Designing an antibody Fv against prephenate dehydrogenase

The target was a bacterial prephenate dehydrogenase, possibly a single domain of it: MDTLLQQLDENLKELYRKALDADAILEQLQQQGQAKYQAVFAKDAGFKVESNRFMPYLAETAEQIAAMRHSQQFNTATLQRVVQQLQLLHKTLAELRIAVKA

The starting Fv, numbered sequentially along each chain, was: VH: EVQLVQSGAEVKKPGSSVKVSCKASGGYDGVFYASWVRQAPGQGLEWMGVISSSSGNTNYAQKFQGRVTITADESTSTAYMELSSLRSEDTAVYYCARLFRKGYDFLIEYWGQGTLVTVSS VL: NFMLTQPHSVSESPGKTVTISCTRSSGSIGSNDVQWYQQRPGSAPTTVIYENKYRPSGVPDRFSGSIDSSSNSASLTISGLKTEDEADYYCQSSGTTDLIVVFGGGTKLTVL

Predicted structure:
């Protein structure tokens, strides 16, 4: 349990650094008129928040991990949702990085 | 860009209370953690407390326990700090801050512009 | 919880290098991430280092951060000092329990 929570926290730190850079890029592109002001993820992607930046989504996932740590008991569905959110964040951040470099 | 905009300067008499607001603009929606940090003239930064917008859980620095109340409204992305029983030594600039949480580690993402609260008779 | 102790002031000449220390009183400096904030007179603080050593976009690479387990401290190092670096600098960490933020006392950097 502690090893799992530690792995999730390390994942969040990696995502934070990437999201910080990505949000700066999104801000620049939107100011230049090169990107639409749209939510990063669709409403059915498993997030409650809706934002045109990555950081609010990461904050939601971080809060779910904090809740798991507090309860010390969580079901498989909660863990699967958190893992899915982390995976989607990683994938979408990587796609943005590739798209910007191209 | 996300900006934290605080309510304006206040002049208060000893024994009264002050409530400062801090609203995020520029696309900051959802769960947030907010702290209040004050700075008396010529002094360092002094942490007052923190709140989670999702749970409403707070923690206050011992020095302010019993006098400070921090609240948050997630739907308006606004945090508030109320300090009661004001004294002249409470004269300070009060900053709001938005924190990012990684386990038990918090860092400050954004700072507000500061609100000067002057306590004088 | 613990305290973070910084020197009250440091000074150095333009072009030189200065290091500002941040010593943790109990527990390991490596147990919690350390941030560094710069505050110019009349302004809100801004981040120059996060997670011990990373720079936000726009912060010059002459700013660097490190931690040292043997002295139980974090350090902010500023090389090639410029007059605009004259400011107050604060280290910040988190507590060993949840919902705690810890600031150092601050260091006034004077560039002579």
């Amino acid at each position: 349990m502690d090893t799992l929570l530690q792995q999730l926290d390390e994942n969040l730190k990696e995502l934070y650094r990437k999201a910080l850079d990505a949000d700066a890029i999104l801000e620049q592109l939107q100011q230049q008129g090169q990107a639409k002001y749209q939510a990063v993820f669709a409403k059915d992607a498993g997030f409650k928040v809706e934002s045109n930046r990555f950081m609010p989504y990461l904050a939601e996932t971080a809060e779910q991990i904090a809740a798991m740590r507090h309860s010390q008991q969580f079901n498989t569905a909660t863990l699967q949702r958190v893992v899915q959110q982390l995976q989607l964040l990683h994938k979408t951040l990587a796609e943005l990085r590739i798209a910007v470099k191209a | 860009e996300v900006q934290l905009v605080q309510s304006g300067a206040e002049v208060k008499k000893p024994g009264s209370s002050v409530k400062v607001s801090c609203k995020a603009s520029g696309g900051y929606d959802g769960v947030f953690y907010a702290s209040w940090v004050r700075q008396a003239p010529g002094q360092g930064l002094e942490w007052m407390g923190v709140i989670s917008s999702s749970s409403g859980n707070t923690n206050y620095a011992q020095k302010f326990q019993g006098r400070v109340t921090i609240t948050a409204d997630e739907s308006t992305s606004t945090a508030y700090m109320e300090l009661s029983s004001l004294r002249s030594e409470d004269t300070a600039v009060y900053y709001c801050a938005r924190l990012f949480r990684k386990g038990y580690d918090f860092l400050i993402e954004y700072w507000g512009q500061g609100t000067l609260v002057t306590v004088s008779s | 919880n613990f305290m973070l102790t910084q020197p009250h002031s440091v000074s150095e000449s333009p072009g030189k290098t200065v290091t500002i220390s941040c010593t943790r009183s109990s527990g390991s400096i490596g147990s919690n991430d350390v941030q560094w904030y710069q505050q110019r007179p009349g302004s809100a603080p801004t981040t120059v280092i996060y997670e011990n050593k990373y720079r936000p976009s726009g912060v010059p690479d002459r700013f660097s951060g490190s931690i040292d387990s043997s002295s139980n401290s974090a350090s902010l190092t500023i090389s090639g000092l410029k007059t605009e670096d004259e400011a107050d600098y604060y280290c910040q960490s988190s507590g060993t329990t949840d919902l705690i933020v810890v600031f150092g006392g601050g260091t006034k950097l004077t560039v002579l």

Every structure and every effect on binding described here came from computation, and none was measured.

The first design combined the replacements VH S52M and VH G103N. The serine, in CDR-H2, had only grazed target E63, and the glycine, in CDR-H3, had lightly brushed target D9 and R69. The pair came out far behind in the prediction, so the starting Fv remained the parent sequence, the one on which new designs were built. The variant could not be placed reliably on the target. One or both larger side chains may have lacked room, but their effects could not be separated.

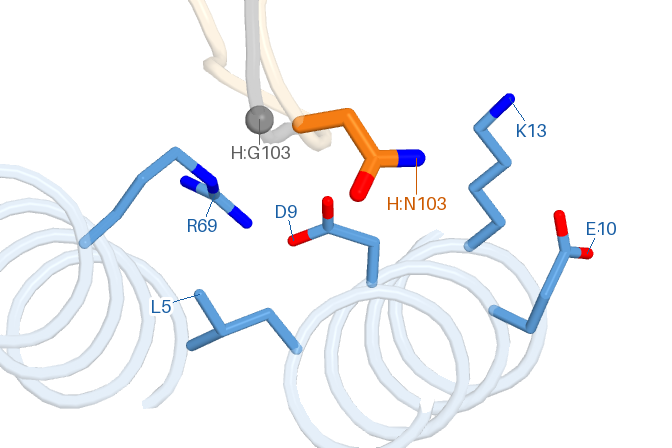
VH G103N is overlaid on the parent's pose with target L5, D9, E10, K13 and R69, the old residue in gray, the new one in orange and the target's in blue. Dashes in these pictures mark polar contacts in a single prediction; some don't hold up in repeat predictions, and the text doesn't count them.

VH L107Q replaced a CDR-H3 leucine that had rested against target Y16. It was predicted to destabilize the complex severely and was dropped. No dependable binding geometry emerged. Leucine offers a nonpolar surface to a tyrosine ring, whereas the amide of glutamine is costly to withdraw from water, which probably made it a poorer neighbor.

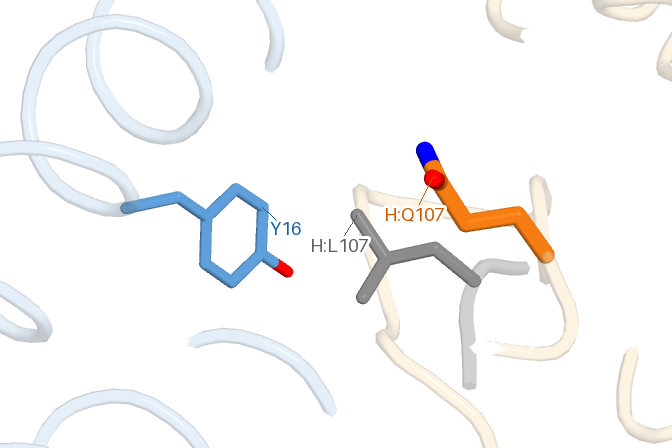
VH L107Q is shown beside target Y16.

VH F100M changed another CDR-H3 residue, whose ring had lain against target Y16, M55, L58 and A59. This design fell far behind in the prediction, and the parent sequence stood. There was no trustworthy model from which to read new contacts. Methionine is hydrophobic but flexible, and the starting interface may have depended on a rigid ring at this largely nonpolar patch.

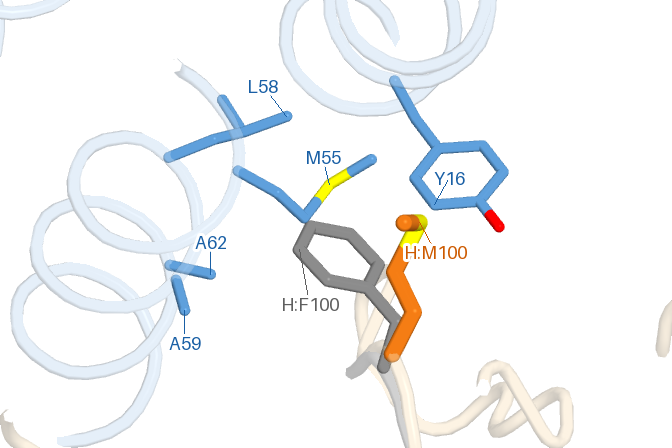
VH F100M is overlaid on the parent's pose among target Y16, M55, L58, A59 and A62.

VL T97S removed a methyl group from a CDR-L3 residue that had made no lasting contact with the target. The design came out ahead in the prediction and became the parent sequence. The serine made no steady contact either, so the contacts did not explain the gain. An indirect effect on loop shape was one possibility.

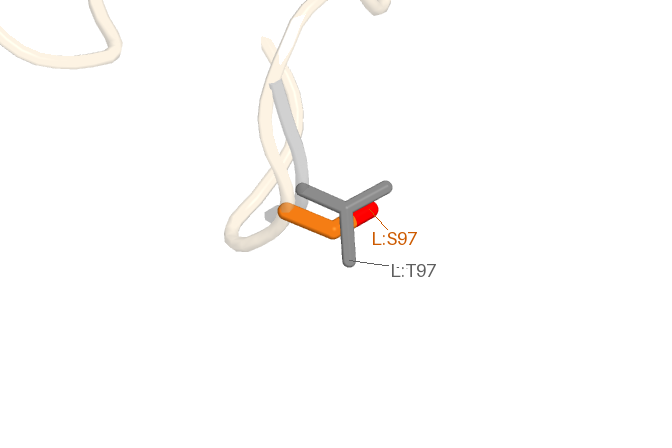
VL T97S is shown with no target residue near enough to be drawn.

The next design paired VH K102F in CDR-H3 with VL E51H in CDR-L2. The lysine had lain against target K13 and Y16, and the glutamate had formed a salt bridge with target R17. Together the replacements were predicted to stabilize the complex greatly, and both joined VL T97S in the parent sequence. VH F102 touched target L12 as well as K13 and Y16, while VL H51 leaned on target K13, with the salt bridge to R17 gone. VH F100 also gained a contact with target A62.

A plausible reading was that phenylalanine removed a positive charge from beside target K13 and covered the nonpolar surface of that helix, including the hydrocarbon stem of the lysine. The histidine could also have contributed, however, and neither replacement was tried alone, so the credit belonged to the pair.

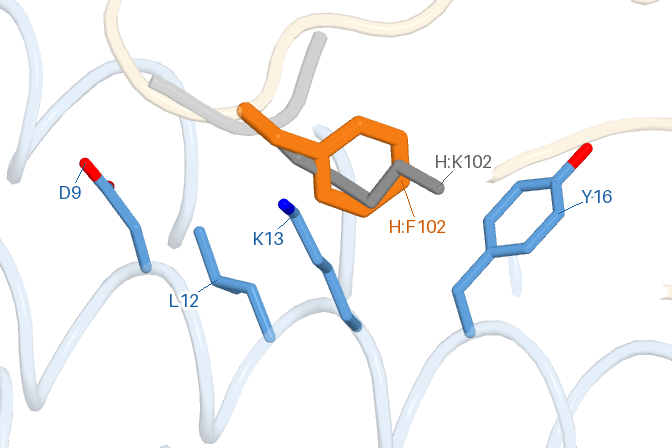
VH K102F is shown with target D9, L12, K13 and Y16.

VH L107F put an aromatic ring in place of the leucine that touched target Y16. The prediction placed it behind the parent sequence, and leucine was kept. The phenylalanine still met Y16 but found no additional partner. Hydrophobicity alone was apparently insufficient here, and the smaller, branched leucine may simply have fitted the space better.

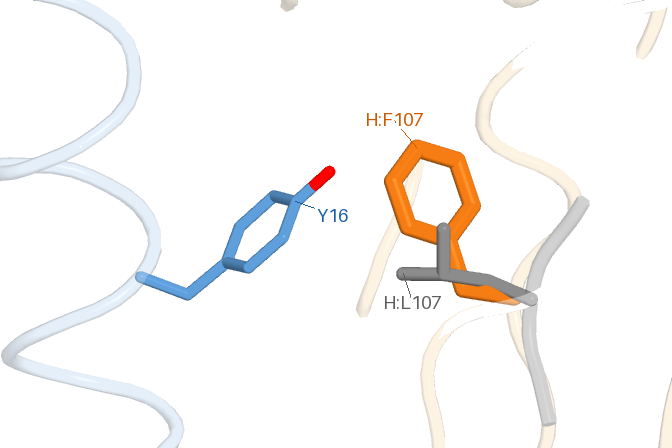
VH L107F is shown next to target Y16.

VH F100M was then tried in the updated parent sequence, where the ring contacted target Y16, M55, L58, A59 and A62. This time it came out about level in the prediction, and it was not adopted. Methionine held on to target Y16, M55 and A59 but lost L58 and A62. The replacements accepted in the meantime may have supported the interface enough to tolerate a less complete fit. The predicted cost of a replacement thus depended on the sequence around it.

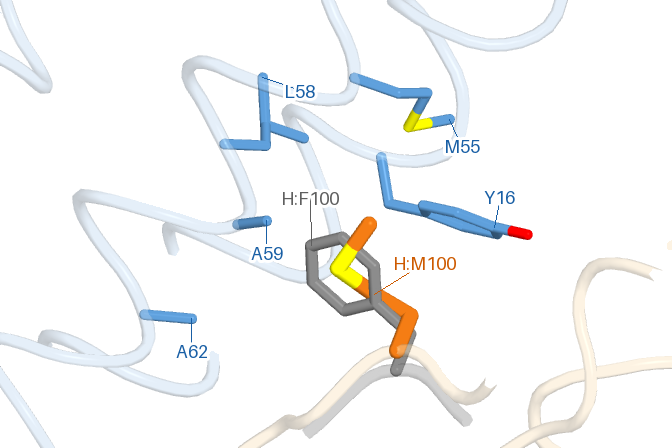
VH F100M is shown among target Y16, M55, L58, A59 and A62.

VH F100Y added a hydroxyl to the same ring, on the same patch of the target. It was predicted to destabilize the complex and was set aside. Tyrosine kept only target Y16 and M55, losing L58, A59 and A62. The hydroxyl probably found neither room nor a hydrogen-bond partner among those nonpolar side chains and displaced the ring, a problem that the pliable, nonpolar methionine would not have faced.

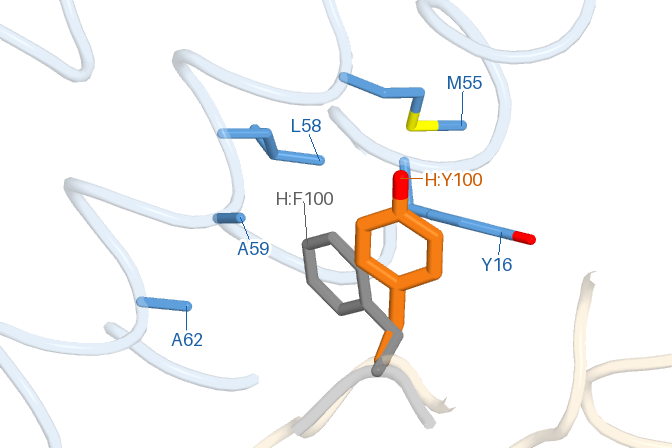
VH F100Y is shown with target Y16, M55, L58, A59 and A62.

VH L107Q also returned in the updated parent sequence, where the leucine still rested on target Y16. It came out behind in the prediction, by less than before, and was not kept. The glutamine touched Y16 and formed a hydrogen bond with it, and VH V31 gained a contact with target E63. The new hydrogen bond presumably did not repay the cost of stripping water from the amide and giving up the leucine's nonpolar fit.

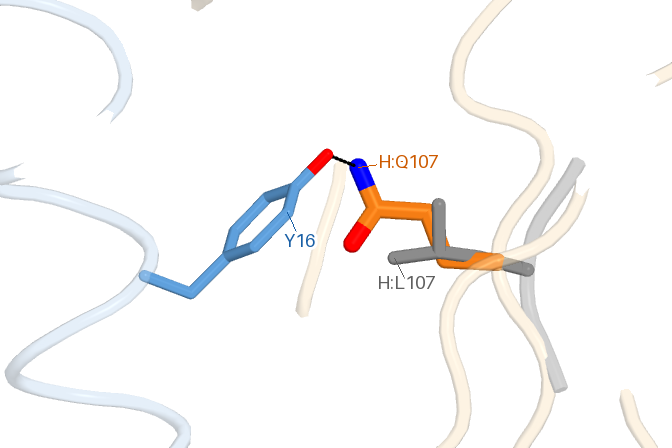
VH L107Q is shown against target Y16.

VL Y54W enlarged a CDR-L2 aromatic residue that had lain against target R17. The predicted stability of the complex was essentially unchanged, and tyrosine stayed. Tryptophan met the same arginine and nothing more, suggesting that its extra surface had little to do.

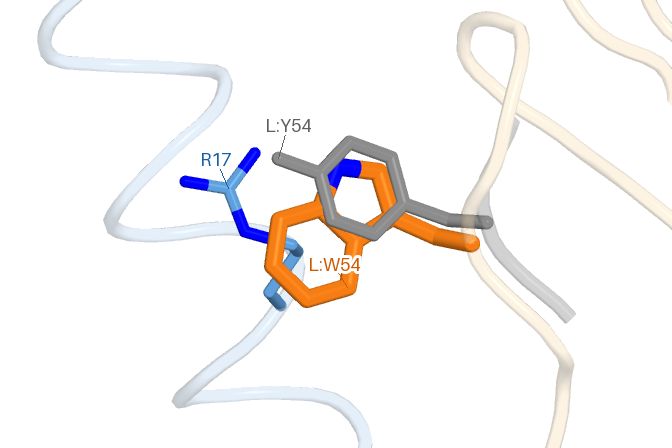
VL Y54W is shown beside target R17.

Another design combined VH S52E with VH F102R. The serine had only skimmed target E63, while the phenylalanine had covered target L12, K13 and Y16. The combination was predicted to destabilize the complex greatly and was discarded. No reliable arrangement of the complex was found. Charge repulsion was a reasonable suspect at both sites, with a glutamate introduced near target E63 and an arginine near target K13, although the blame could not be divided between them.

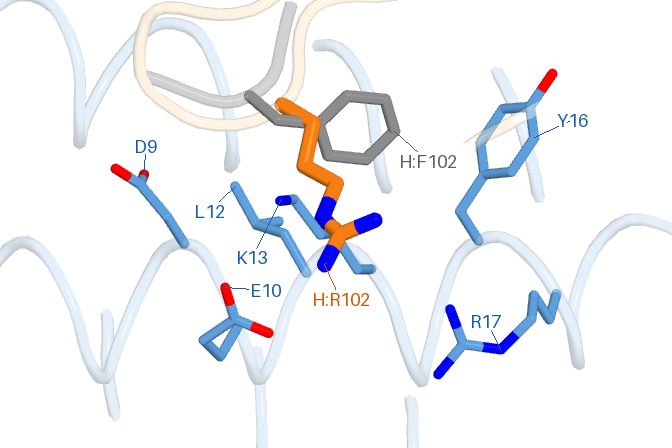
VH F102R is overlaid on the parent's pose with target D9, E10, L12, K13, Y16 and R17.

VL Y54Q exchanged the tyrosine on target R17 for a polar side chain with no ring. It finished roughly even with the parent sequence in the prediction and was not carried forward. Glutamine also lay against R17. Since tyrosine, tryptophan and glutamine all served about equally, this contact seemed not to require an aromatic residue.

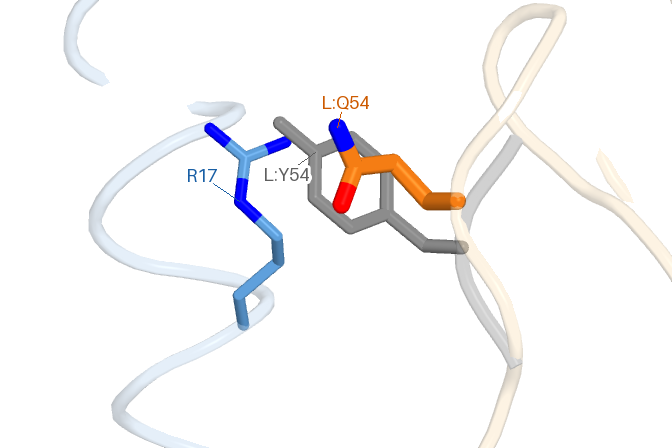
VL Y54Q is shown with target R17.

VL L99I shifted the branch point of a CDR-L3 side chain that had no persistent contact with the target. It was predicted to stabilize the complex and entered the parent sequence. The isoleucine likewise made no steady contact, but VH S52 gained a hydrogen bond to target E63. The replacement may have adjusted how the VL and VH loops sat together, though the contacts did not reveal how such an effect would have been transmitted.

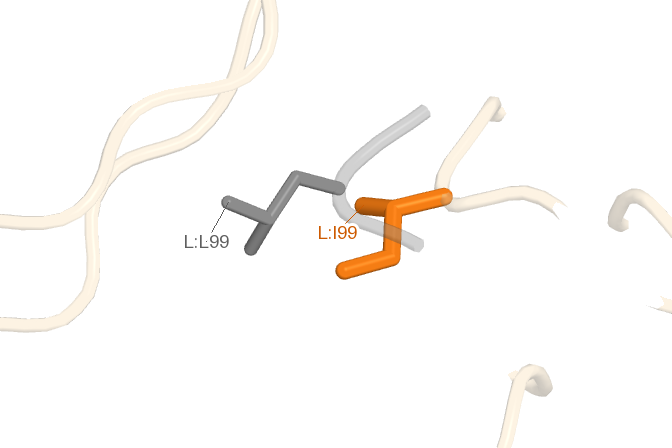
VL L99I is shown without target residues, none being close enough to draw.

VH G103E added an acidic side chain to the glycine, whose backbone by then formed a hydrogen bond with target D9. This design came out behind in the prediction, so glycine remained. The glutamate touched target D9 and R69, made backbone hydrogen bonds to both and formed a salt bridge with R69. Neighboring VH Y104 picked up target L5, Q6 and D9. Elsewhere, however, VH V31 lost target A59, and VH S52 lost its hydrogen bond to target E63. Making room for a side chain may have shifted the Fv, so that local gains were paid for across the interface.

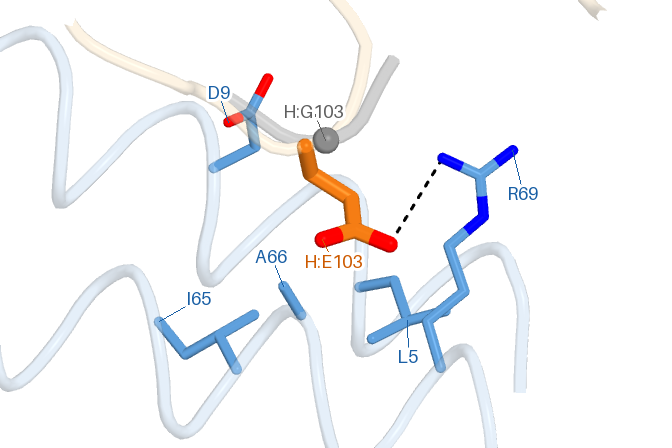
VH G103E is shown among target L5, D9, I65, A66 and R69.

VH S54N altered a CDR-H2 serine that sat against target E63. The prediction showed no appreciable difference, and the parent sequence was retained. Asparagine preserved the contact, so another small polar residue appeared to do the same job.

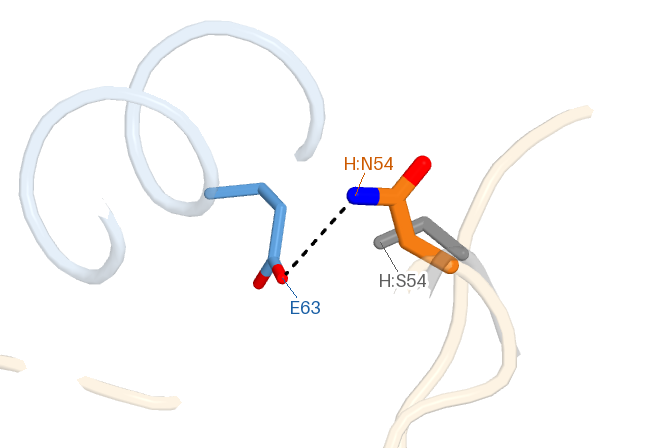
VH S54N is shown next to target E63.

VH F100N placed a short amide where the ring had spanned target Y16, M55, L58, A59 and A62. A large destabilization was predicted, and phenylalanine stayed. Asparagine reached only Y16. VL H51 gained a contact with that same target tyrosine, but VH V31 no longer rested on target A59, nor VH Y33 on target E63. Asparagine was probably both too short and too polar for the patch, and leaving it uncovered seemed to loosen CDR-H1 as well.

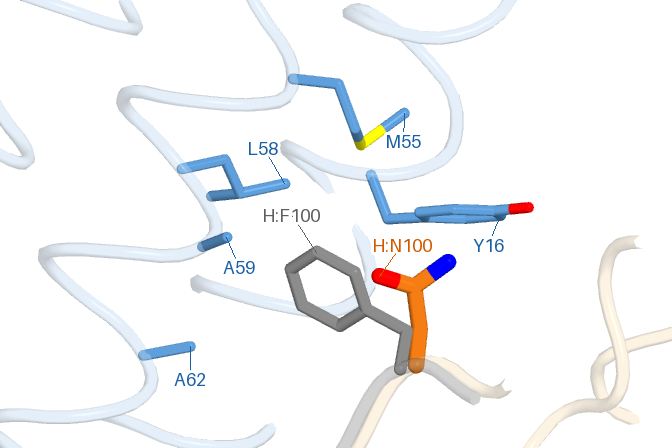
VH F100N is shown with target Y16, M55, L58, A59 and A62.

VH S54T and VH G103F were made together. The serine had touched target E63, and the glycine backbone had been hydrogen-bonded to target D9. The design came out far behind in the prediction, and neither replacement was kept. Threonine had no steady hold on the target. Phenylalanine contacted target L5, D9, I65, A66 and R69, with backbone hydrogen bonds to D9 and R69. Meanwhile VH V31 lost target A59, VH S52 lost its bond to target E63, VH Y104 lost target R69, and VH D105 came close to the like charge of target D9. The losses resembled those with VH G103E and suggested that bulk had again displaced the Fv, but the threonine could have shared the responsibility.

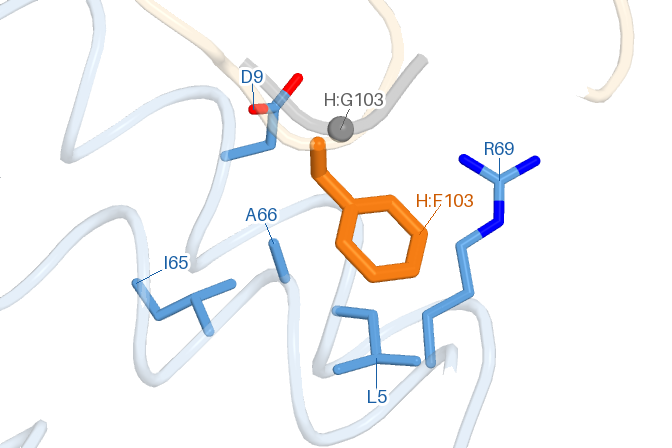
VH G103F is shown among target L5, D9, I65, A66 and R69.

The best design overall carried VH K102F with VL E51H, T97S and L99I. It came out far ahead of the starting Fv in the prediction, and its interface was modelled with confidence.

Its sequence was: VH: EVQLVQSGAEVKKPGSSVKVSCKASGGYDGVFYASWVRQAPGQGLEWMGVISSSSGNTNYAQKFQGRVTITADESTSTAYMELSSLRSEDTAVYYCARLFRFGYDFLIEYWGQGTLVTVSS VL: NFMLTQPHSVSESPGKTVTISCTRSSGSIGSNDVQWYQQRPGSAPTTVIYHNKYRPSGVPDRFSGSIDSSSNSASLTISGLKTEDEADYYCQSSGTSDIIVVFGGGTKLTVL

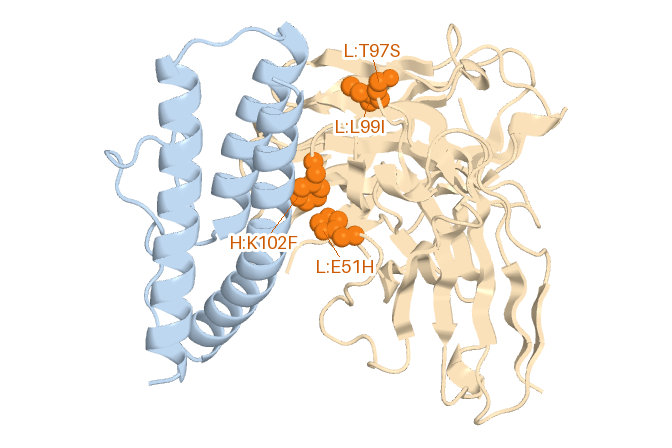
The whole final complex is shown with the target in pale blue, the Fv in pale orange and the side chains that differ from the start as orange spheres.

Against this helical face of the target, the predictions favored a hydrophobic center supplied by CDR-H3. Phenylalanine at VH 100 covered target Y16, M55, L58, A59 and A62, and methionine matched it only in an already improved sequence. Leucine at VH 107 suited target Y16 better than either a ring or an amide. Phenylalanine at VH 102, on target L12, K13 and Y16, was favored as a pair with histidine at VL 51.

Around that center, the best model retained mostly polar and aromatic partners. VH D105 and VL D33 formed salt bridges with target K13, VH Y33 and S52 formed hydrogen bonds with target E63, and VH E109 formed one with target Y16. VL Y50 lay across target Y16, R17 and L20, and VH Y104 against target R69. None of these was replaced on its own, so their individual worth remained untested. VL 54 was permissive, VH 54 accepted asparagine, and conservative replacements at VL 97 and 99 helped in the prediction without steadily touching the target.

The predictions disfavored polar groups at VH 100 and 107, and every design that gave up glycine at VH 103, although only glutamate was tried there alone. They also disfavored the design that set like charges beside target K13 and E63. On the whole, they favored a close nonpolar fit around target Y16 over extra contacts gained at the expense of the rest of the interface.